# Side-chain replacements in a minibinder against a phosphohistidine phosphatase

The target is a phosphohistidine phosphatase from Gammaproteobacteria, possibly one domain of the full protein. Its site, formed largely by loops, combines an arginine-rich pocket with a hydrophobic patch and several acidic side chains. The binder is a helical protein of 68 residues.

Target sequence: MSKERVLTLIRHAKSGWDDPSLSDFDRPLNERGERDAPEMARRLAARGEYPDHFIASSARRARETALVLAQGTGFPEADIRFERSLYLADTQRLLSTIRNLPDRAREVWLVGHNPDLTDLANLLAGPHTDNLPTCAVFRMAFDAGSWRDVREGSGRLLVHDTPKKPWQAT

Starting binder sequence: PILTDEQIEVLARANRAELRRQAGEGLSREELARRFYRIVVGDSDDPDALDDPEALAVYRRIVALALQ

Backbone model:
């Protein structure tokens, strides 16, 4: 069986705006985000989804989301790669990041930000959604010999799970 | 949205350290303003706000104040 490359795009869980003295970078998850992230981790674990390469924006809301997902799936927190460059990454920077992933990585999780995360999902897998809601899980497969060879429109959507609209295998 | 000069100064101060760090990684002032606008507005899930040139102009001012 050929080994597909699988990329799971995850929008961080919902954050708060309660403290205007905080930078956008430092805004924490709010109560909704603190409930949604563990639930989405549970669903990932129940589907047997687990990364061999886990990258996330270093912005607080993305970092907090990634830590909850790691805890709920048993991924070692110390192995999460927090990348400050993913915080203000536009869609082309995100695509370049994907194309520079190590080729031995077969199951990659990326926690990032809208709108460019939604734009990346649609670029890679074709138009599927106007908006990835907070804590959405968008898993897609590529039949590519290297991450460098991942092309626009070449992703096949496997899972699109969200807090309000759970994904169901049919 | 319309922000007062005082609100713009508060946002510039709150975000100064991170905007300076990102500028140090080679982003131009204009590109930084555009990306910061997209991240903050994109978190609100309002797609009409992403194409508002008056809102982008406010974010250019925020970045200019943060980086001066």
């Amino acid at each position: 069986m050929s080994k597909e490359r699988v990329l799971t795009l995850i929008r961080h869980a919902k954050s708060g705006w309660d403290d205007p003295s905080l930078s956008d970078f430092d805004r924490p998850l709010n109560e909704r985000g603190e409930r949604d992230a563990p639930e989405m981790a549970r669903r990932l674990a129940a589907r047997g989804e687990y990364p061999d390469h886990f990258i996330a924006s270093s912005a607080r809301r993305a970092r907090e989301t990634a830590l909850v997902l790691a805890q709920g799936t048993g991924f070692p927190e110390a192995d999460i790669r927090f990348e400050r460059s993913l915080y203000l990454a536009d869609t082309q920077r995100l695509l370049s990041t994907i194309r520079n992933l190590p080729d031995r990585a077969r199951e990659v999780w990326l926690v990032g930000h809208n709108p460019d995360l939604t734009d990346l999902a649609n670029l890679l897998a074709g138009p599927h959604t106007d908006n990835l809601p907070t804590c959405a899980v968008f898993r897609m497969a590529f039949d590519a010999g290297s991450w460098r060879d991942v092309r626009e429109g070449s992703g096949r959507l496997l899972v699109h799970d969200t807090p309000k609209k759970p994904w169901q295998a049919t | 949205p319309i922000l007062t000069d005082e609100q713009i100064e508060v946002l510039a101060r709150a975000n100064r350290a991170e905007l300076r760090r990102q500028a140090g990684e080679g982003l131009s002032r204009e590109e930084l303003a555009r990306r910061f606008y997209r991240i903050v507005v994109g978190d609100s899930d309002d797609p009409d706000a992403l194409d508002d040139p008056e809102a982008l102009a406010v974010y250019r001012r925020i970045v200019a104040l943060a980086l001066q």

All structures and outcomes here are computed predictions, and none has been measured.

In the starting model, binder helix 1 lies along target Ser23, Asp24, Phe25 and Arg84. Helix 2 crosses target Tyr87, Leu88 and Pro115 and reaches the pocket lined by Arg11, Arg27 and Arg61. Each variant is made from, and compared with, the best design so far, called the baseline.

## 1. Asp43Gln + Leu50Tyr

Asp43Gln + Leu50Tyr, when placed in the baseline, shifts predicted binding unfavorably. Binder Asp43, on helix 2, forms salt bridges with target Arg11, Arg27 and Arg61 and hydrogen bonds with His12 and Ser15. Neutral glutamine hydrogen-bonds to Ser15 and Arg27 and rests against Arg61, but cannot form salt bridges. On binder helix 3, Tyr50 meets target Pro115 as leucine does. The lost charge is the likelier cause, although the replacements are not tested separately.

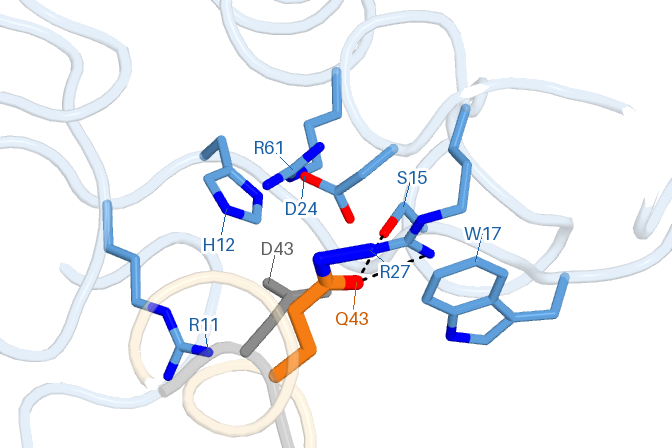
Asp43Gln, with the old side chain gray, the new one orange and target residues, including Arg11, Arg27 and Arg61, blue. Only one of the repeated predictions is pictured each time, with dashes for its possible hydrogen bonds; the text goes by what most predictions agree on, which may be fewer bonds.

## 2. Ile39Val

Ile39Val improves predicted affinity for the target and enters the baseline. Isoleucine at this helix 2 position lies against target Tyr87, Leu88 and His113. Valine, one carbon smaller, retains Tyr87 and Leu88 in this model. It may fit the hydrophobic patch with less crowding, though the contacts alone do not explain the gain.

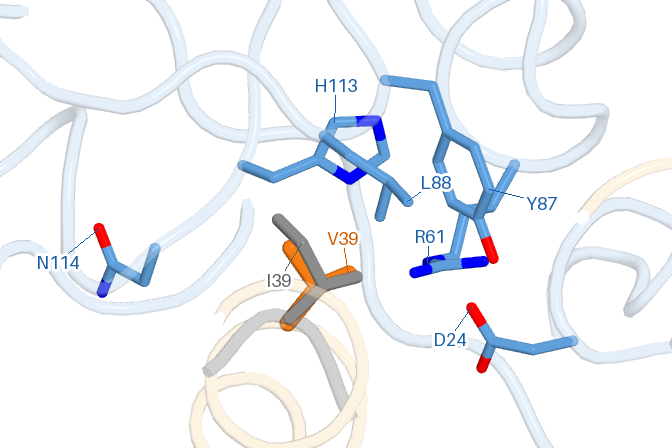
Ile39Val beside target Tyr87, Leu88 and His113.

## 3. Leu50Pro

When Leu50Pro is applied, binding is expected to weaken greatly. Binder Leu50 covers target Pro115, whereas proline finds no lasting contact. Target Arg11 also loses its bonds to the binder's Asp43 backbone and Asp45 side chain, and Asp45 gives up a hydrogen bond to target Asn131. Proline lacks a backbone amide hydrogen and may distort helix 3 and the preceding loop.

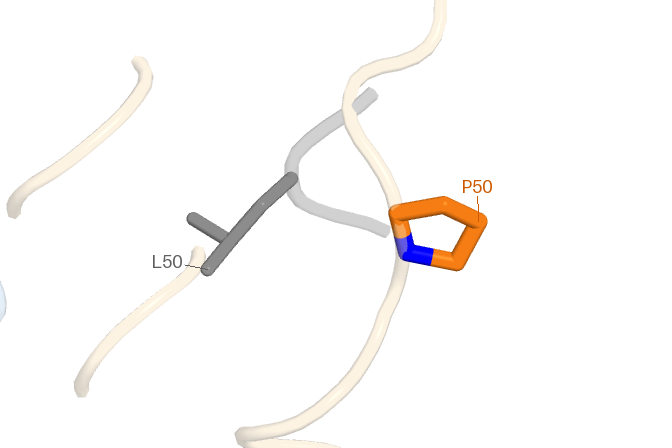
Leu50Pro, with the old binder laid onto the new pose and no target residue near enough to draw.

## 4. Asp43His

The binder with Asp43His is a much weaker predicted hit than the baseline. Histidine holds none of aspartate's interactions in the arginine pocket, and the bond from binder Asp45 to target Asn131 disappears too. A bulky, mostly neutral ring is probably a poor substitute for a compact anion among positive charges.

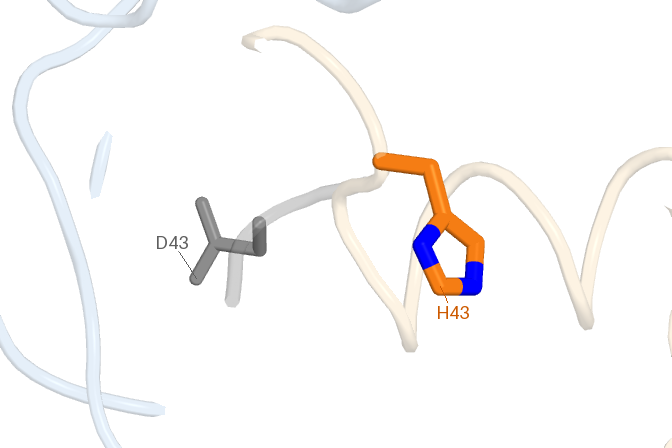
Asp43His, with the old binder superimposed on the new pose and no target residue within drawing range.

## 5. Ala14His + Val39Ile

Versus the baseline, the Ala14His + Val39Ile variant is predicted to be by far the weaker binder. On helix 1, Ala14 only grazes target Ser21, Leu22 and Ser23, while histidine presses against Ser21. Binder Ile39 regains target His113, but binder Asp43 loses hydrogen bonds to target Arg11 and Ser15, as does Asp45 to Asn131. Undoing the favorable valine replacement probably explains part of the decline, and bulk at position 14 may add to it.

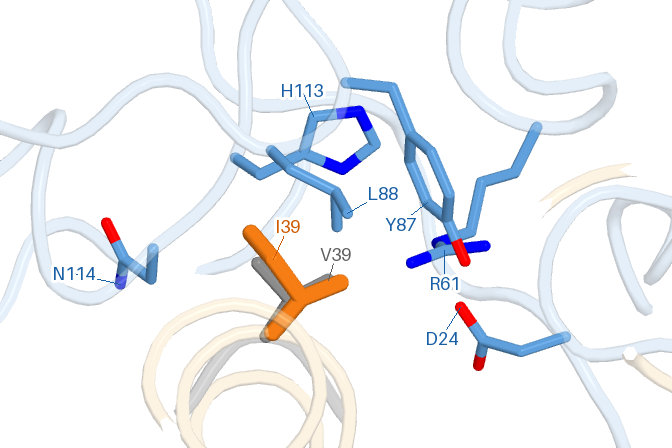
Val39Ile beside target Tyr87, Leu88 and His113.

## 6. Glu18Val

Swapping in Glu18Val is expected to leave a much weaker binder. Glu18, on helix 1, lies against target Phe25 and Tyr87 and forms a salt bridge with Arg84. The variant cannot be placed reliably on the target, so its contacts are unknown. Valine presumably lacks both the reach and the charge that this position uses.

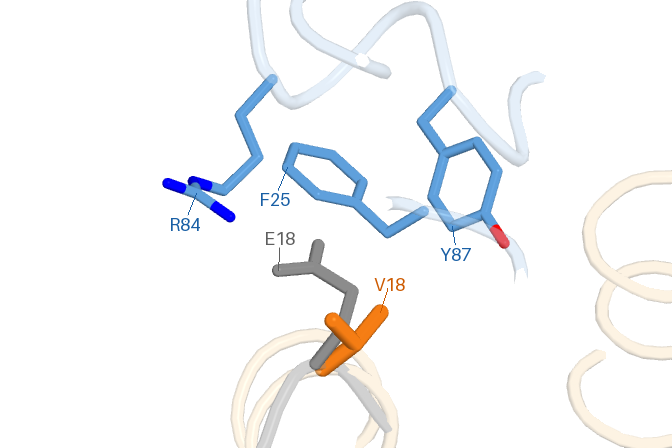
Glu18Val laid onto the earlier design's pose, with target Phe25, Arg84 and Tyr87.

## 7. Ala14Leu

Placed in the baseline, Ala14Leu shifts modelled binding sharply for the worse. Leucine turns alanine's light touch on the target loop into firmer contact with Ser21. Elsewhere, binder Asp43 settles against target Arg61 and binder Glu31 no longer sits near the like-charged target Asp90, but binder Asp45 loses target Arg11 and Asn131. Together with the histidine variant, this suggests that a large residue here disturbs how the binder sits.

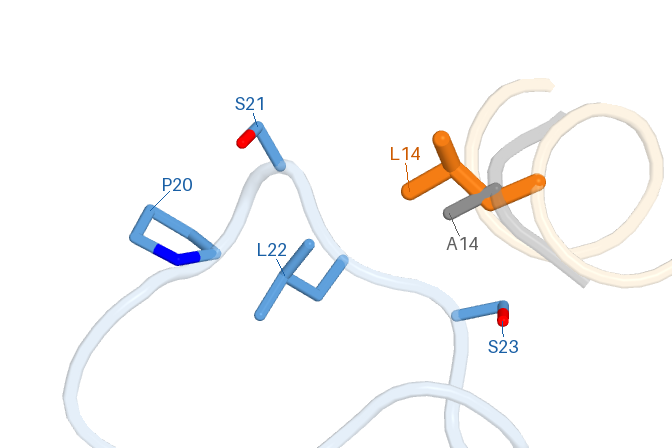
Ala14Leu beside target Pro20, Ser21, Leu22 and Ser23.

## 8. Asn15Ala

Asn15Ala greatly weakens predicted affinity. Asn15, on binder helix 1, rests on target Ser23 and hydrogen-bonds to the backbone of Asp24. Alanine's methyl group cannot make that bond, and the variant has no dependable docked position. The amide may therefore help hold helix 1 in register.

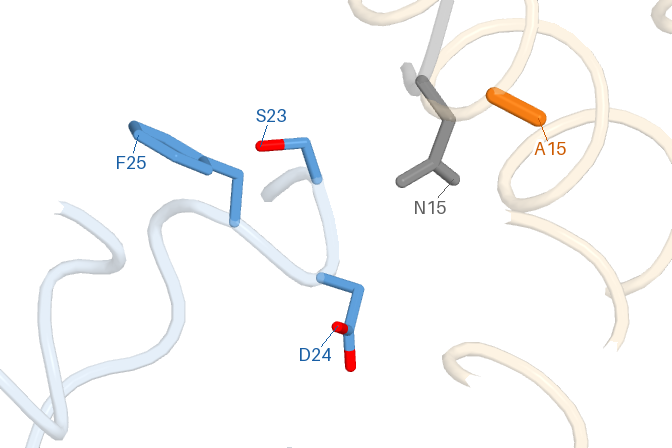
Asn15Ala laid onto the earlier design's pose, with target Ser23, Asp24 and Phe25.

## 9. Val10Ala + Val58Ala

When Val10Ala + Val58Ala is applied, binding is predicted to strengthen, and both replacements are carried forward. Val10, on helix 1, brushes target Pro20, while alanine makes no persistent contact. Position 58, on helix 4, has none with either residue. Alanine favors helices more than valine does and may steady the fold, but neither replacement can be credited alone.

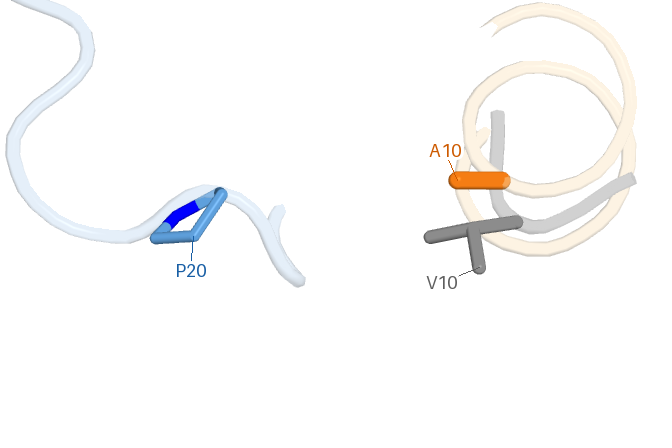
Val10Ala near target Pro20.

## 10. Arg20Glu

The binder with Arg20Glu is predicted to be a comparable hit to the baseline, which stays unchanged. Neither side chain at this helix 1 position steadily engages the target, which probably explains why charge reversal is tolerated. Binder Asp45 loses its bond to target Asn131 at no evident cost.

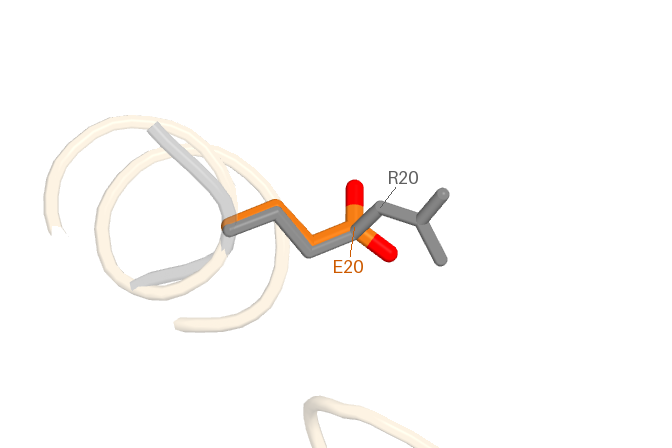
Arg20Glu, with no target residue close enough to draw.

## 11. Asp43Thr + Asp45His

Versus the baseline, the Asp43Thr + Asp45His variant is computed to bind far more weakly. It removes the carboxylate in the arginine pocket along with the loop carboxylate that engages target Arg11 and Asn131. No trustworthy pose emerges. Given the result for Asp43His, the change at position 43 could suffice, leaving the share of Asp45His unresolved.

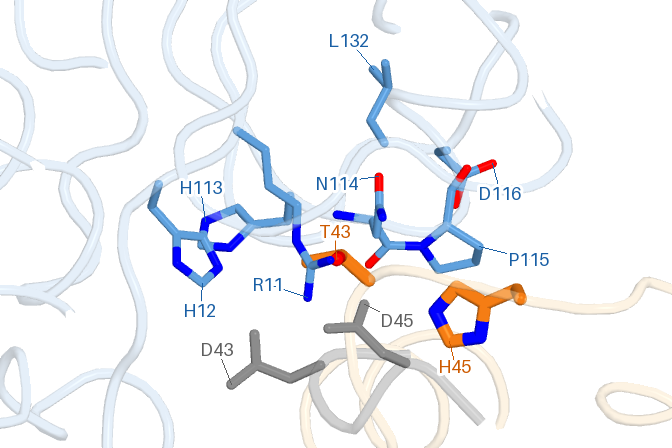
Asp43Thr + Asp45His laid onto the earlier design's pose, with target residues including Arg11, His12 and His113.

## 12. Tyr37Phe

Swapping in Tyr37Phe yields a stronger predicted binder, which becomes the baseline. Neither ring at this helix 2 position makes sustained target contact. The gain comes even though binder Asp45 loses target Arg11 and Asn131, and the Asp43 backbone loses Arg11. The contacts thus offer no explanation, although removing the hydroxyl might improve packing within the binder.

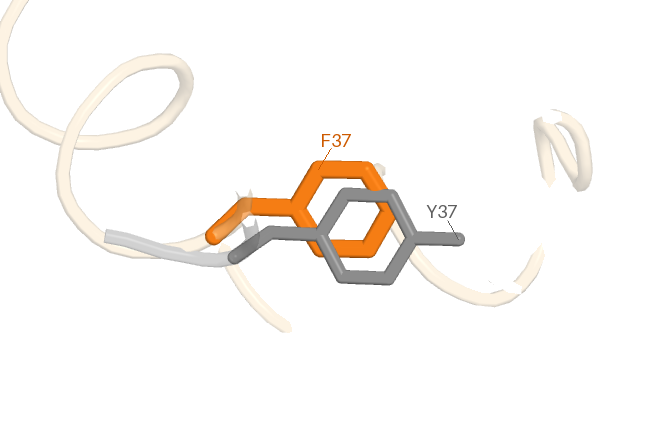
Tyr37Phe, with no target residue within drawing range.

## 13. Leu32Met + Arg38Ile

Leu32Met + Arg38Ile, placed in the baseline, causes a large unfavorable shift in predicted binding. On helix 2, Leu32 only skims target Leu88, whereas Arg38 lies over target Pro115 and forms salt bridges with Asp116 and Asp119. The variant's placement is too uncertain to assign contacts. Isoleucine's inability to pair with those acids is a plausible cause, but methionine may contribute.

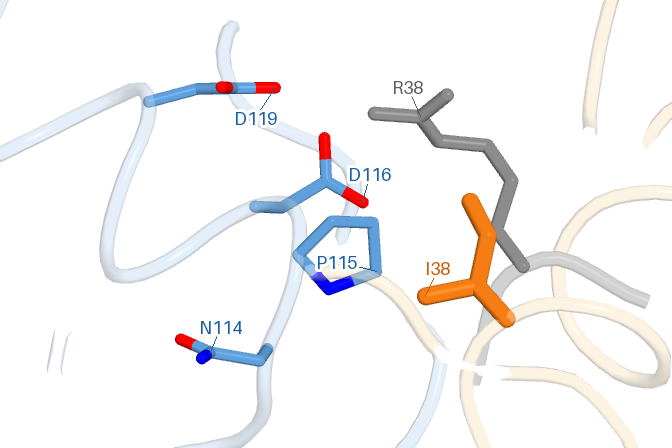
Arg38Ile laid onto the earlier design's pose, with target Asn114, Pro115, Asp116 and Asp119.

## 14. Asp43Leu

Asp43Leu severely weakens modelled affinity. In the baseline, aspartate still pairs with the target's pocket arginines and hydrogen-bonds to Ser15. Leucine makes no stable contact, and the binder shifts on the target. Since leucine roughly resembles aspartate in shape, the result points to a need for charge and polarity.

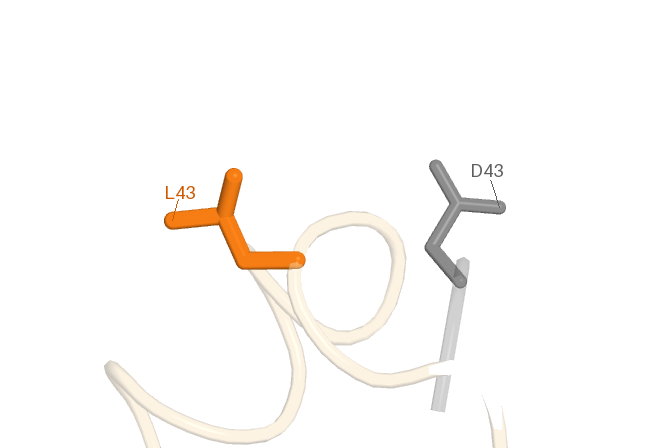
Asp43Leu, with the old binder laid onto the new pose and no target residue near enough to show.

## 15. Arg21Tyr + Arg34His

When Arg21Tyr + Arg34His is applied, predicted binding stays about the same, and the baseline is retained. On helix 1, Tyr21 keeps arginine's contact with target Arg84 without the opposing positive charge. Position 34, on helix 2, has no regular target partner before or after. Target Arg11 regains its bonds to the binder's Asp43 backbone and Asp45, with no net benefit.

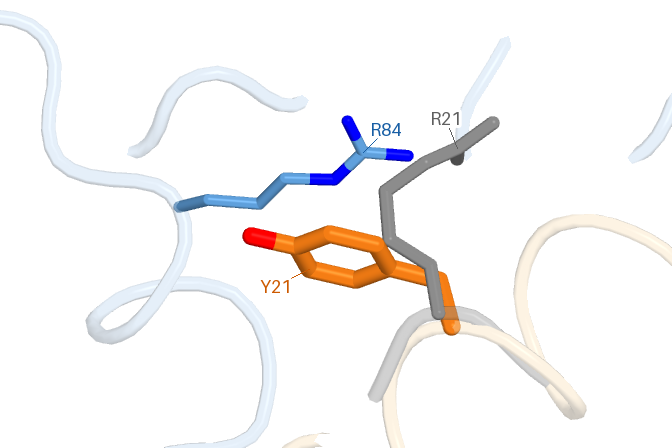
Arg21Tyr beside target Arg84.

## 16. Asn15Tyr

The binder with Asn15Tyr is a far weaker predicted hit than the baseline. A large ring replaces the amide that meets target Ser23 and the Asp24 backbone, and no reliable bound arrangement results. With alanine also unfavorable, the position appears to need both asparagine's size and its hydrogen bonding.

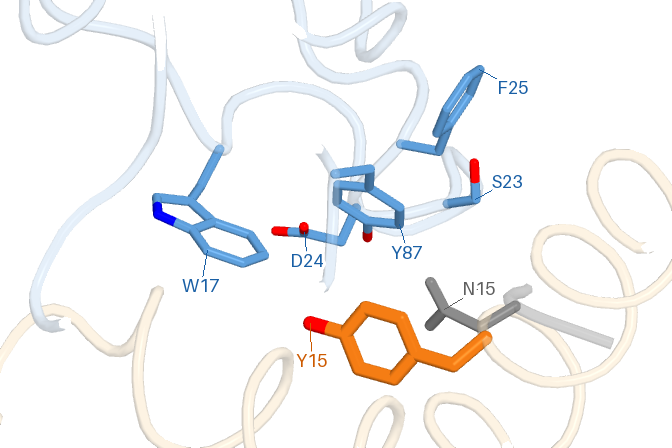
Asn15Tyr laid onto the earlier design's pose, with target Trp17, Ser23, Asp24, Phe25 and Tyr87.

## Final design and interface preferences

The best design carries Val10Ala + Tyr37Phe + Ile39Val + Val58Ala. It is predicted to bind far better than the start, with a confidently modelled interface.

Final binder sequence: PILTDEQIEALARANRAELRRQAGEGLSREELARRFFRVVVGDSDDPDALDDPEALAAYRRIVALALQ

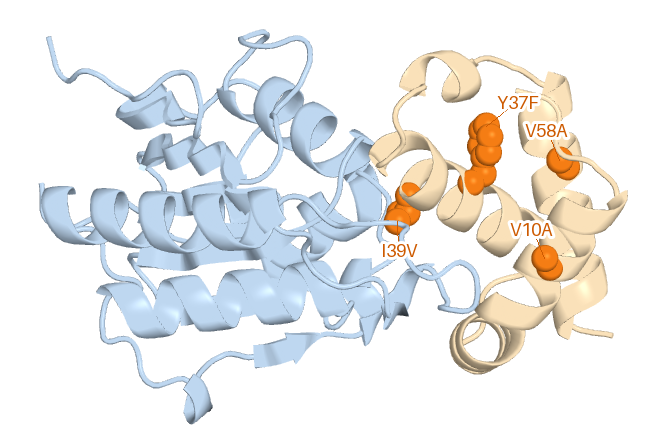
The final complex, with the target pale blue, the binder pale orange and side chains that differ from the start as orange spheres.

On binder helix 2, the predictions favor aspartate at position 43, facing target Arg11, Arg27 and Arg61. They prefer valine to isoleucine at 39, where the final model shows contact with target Tyr87, Leu88 and, once again, His113. Arginine at 38, opposite target Asp116 and Asp119, also appears favored, on the evidence of a paired replacement. Helix 1 does best with asparagine at 15 for the target's Asp24 backbone, glutamate at 18 for Arg84 and the nearby aromatic rings, and a small residue at 14. On helix 3, Leu50 supplies a hydrophobic partner for target Pro115.

Outside these contacts, the predictions favor phenylalanine at 37 and alanines at 10 and 58 together, while the bonds made by binder Asp45 appear dispensable. They argue against removing the charge at 18 or 43, replacing the amide at 15, adding bulk at 14 or placing proline at 50.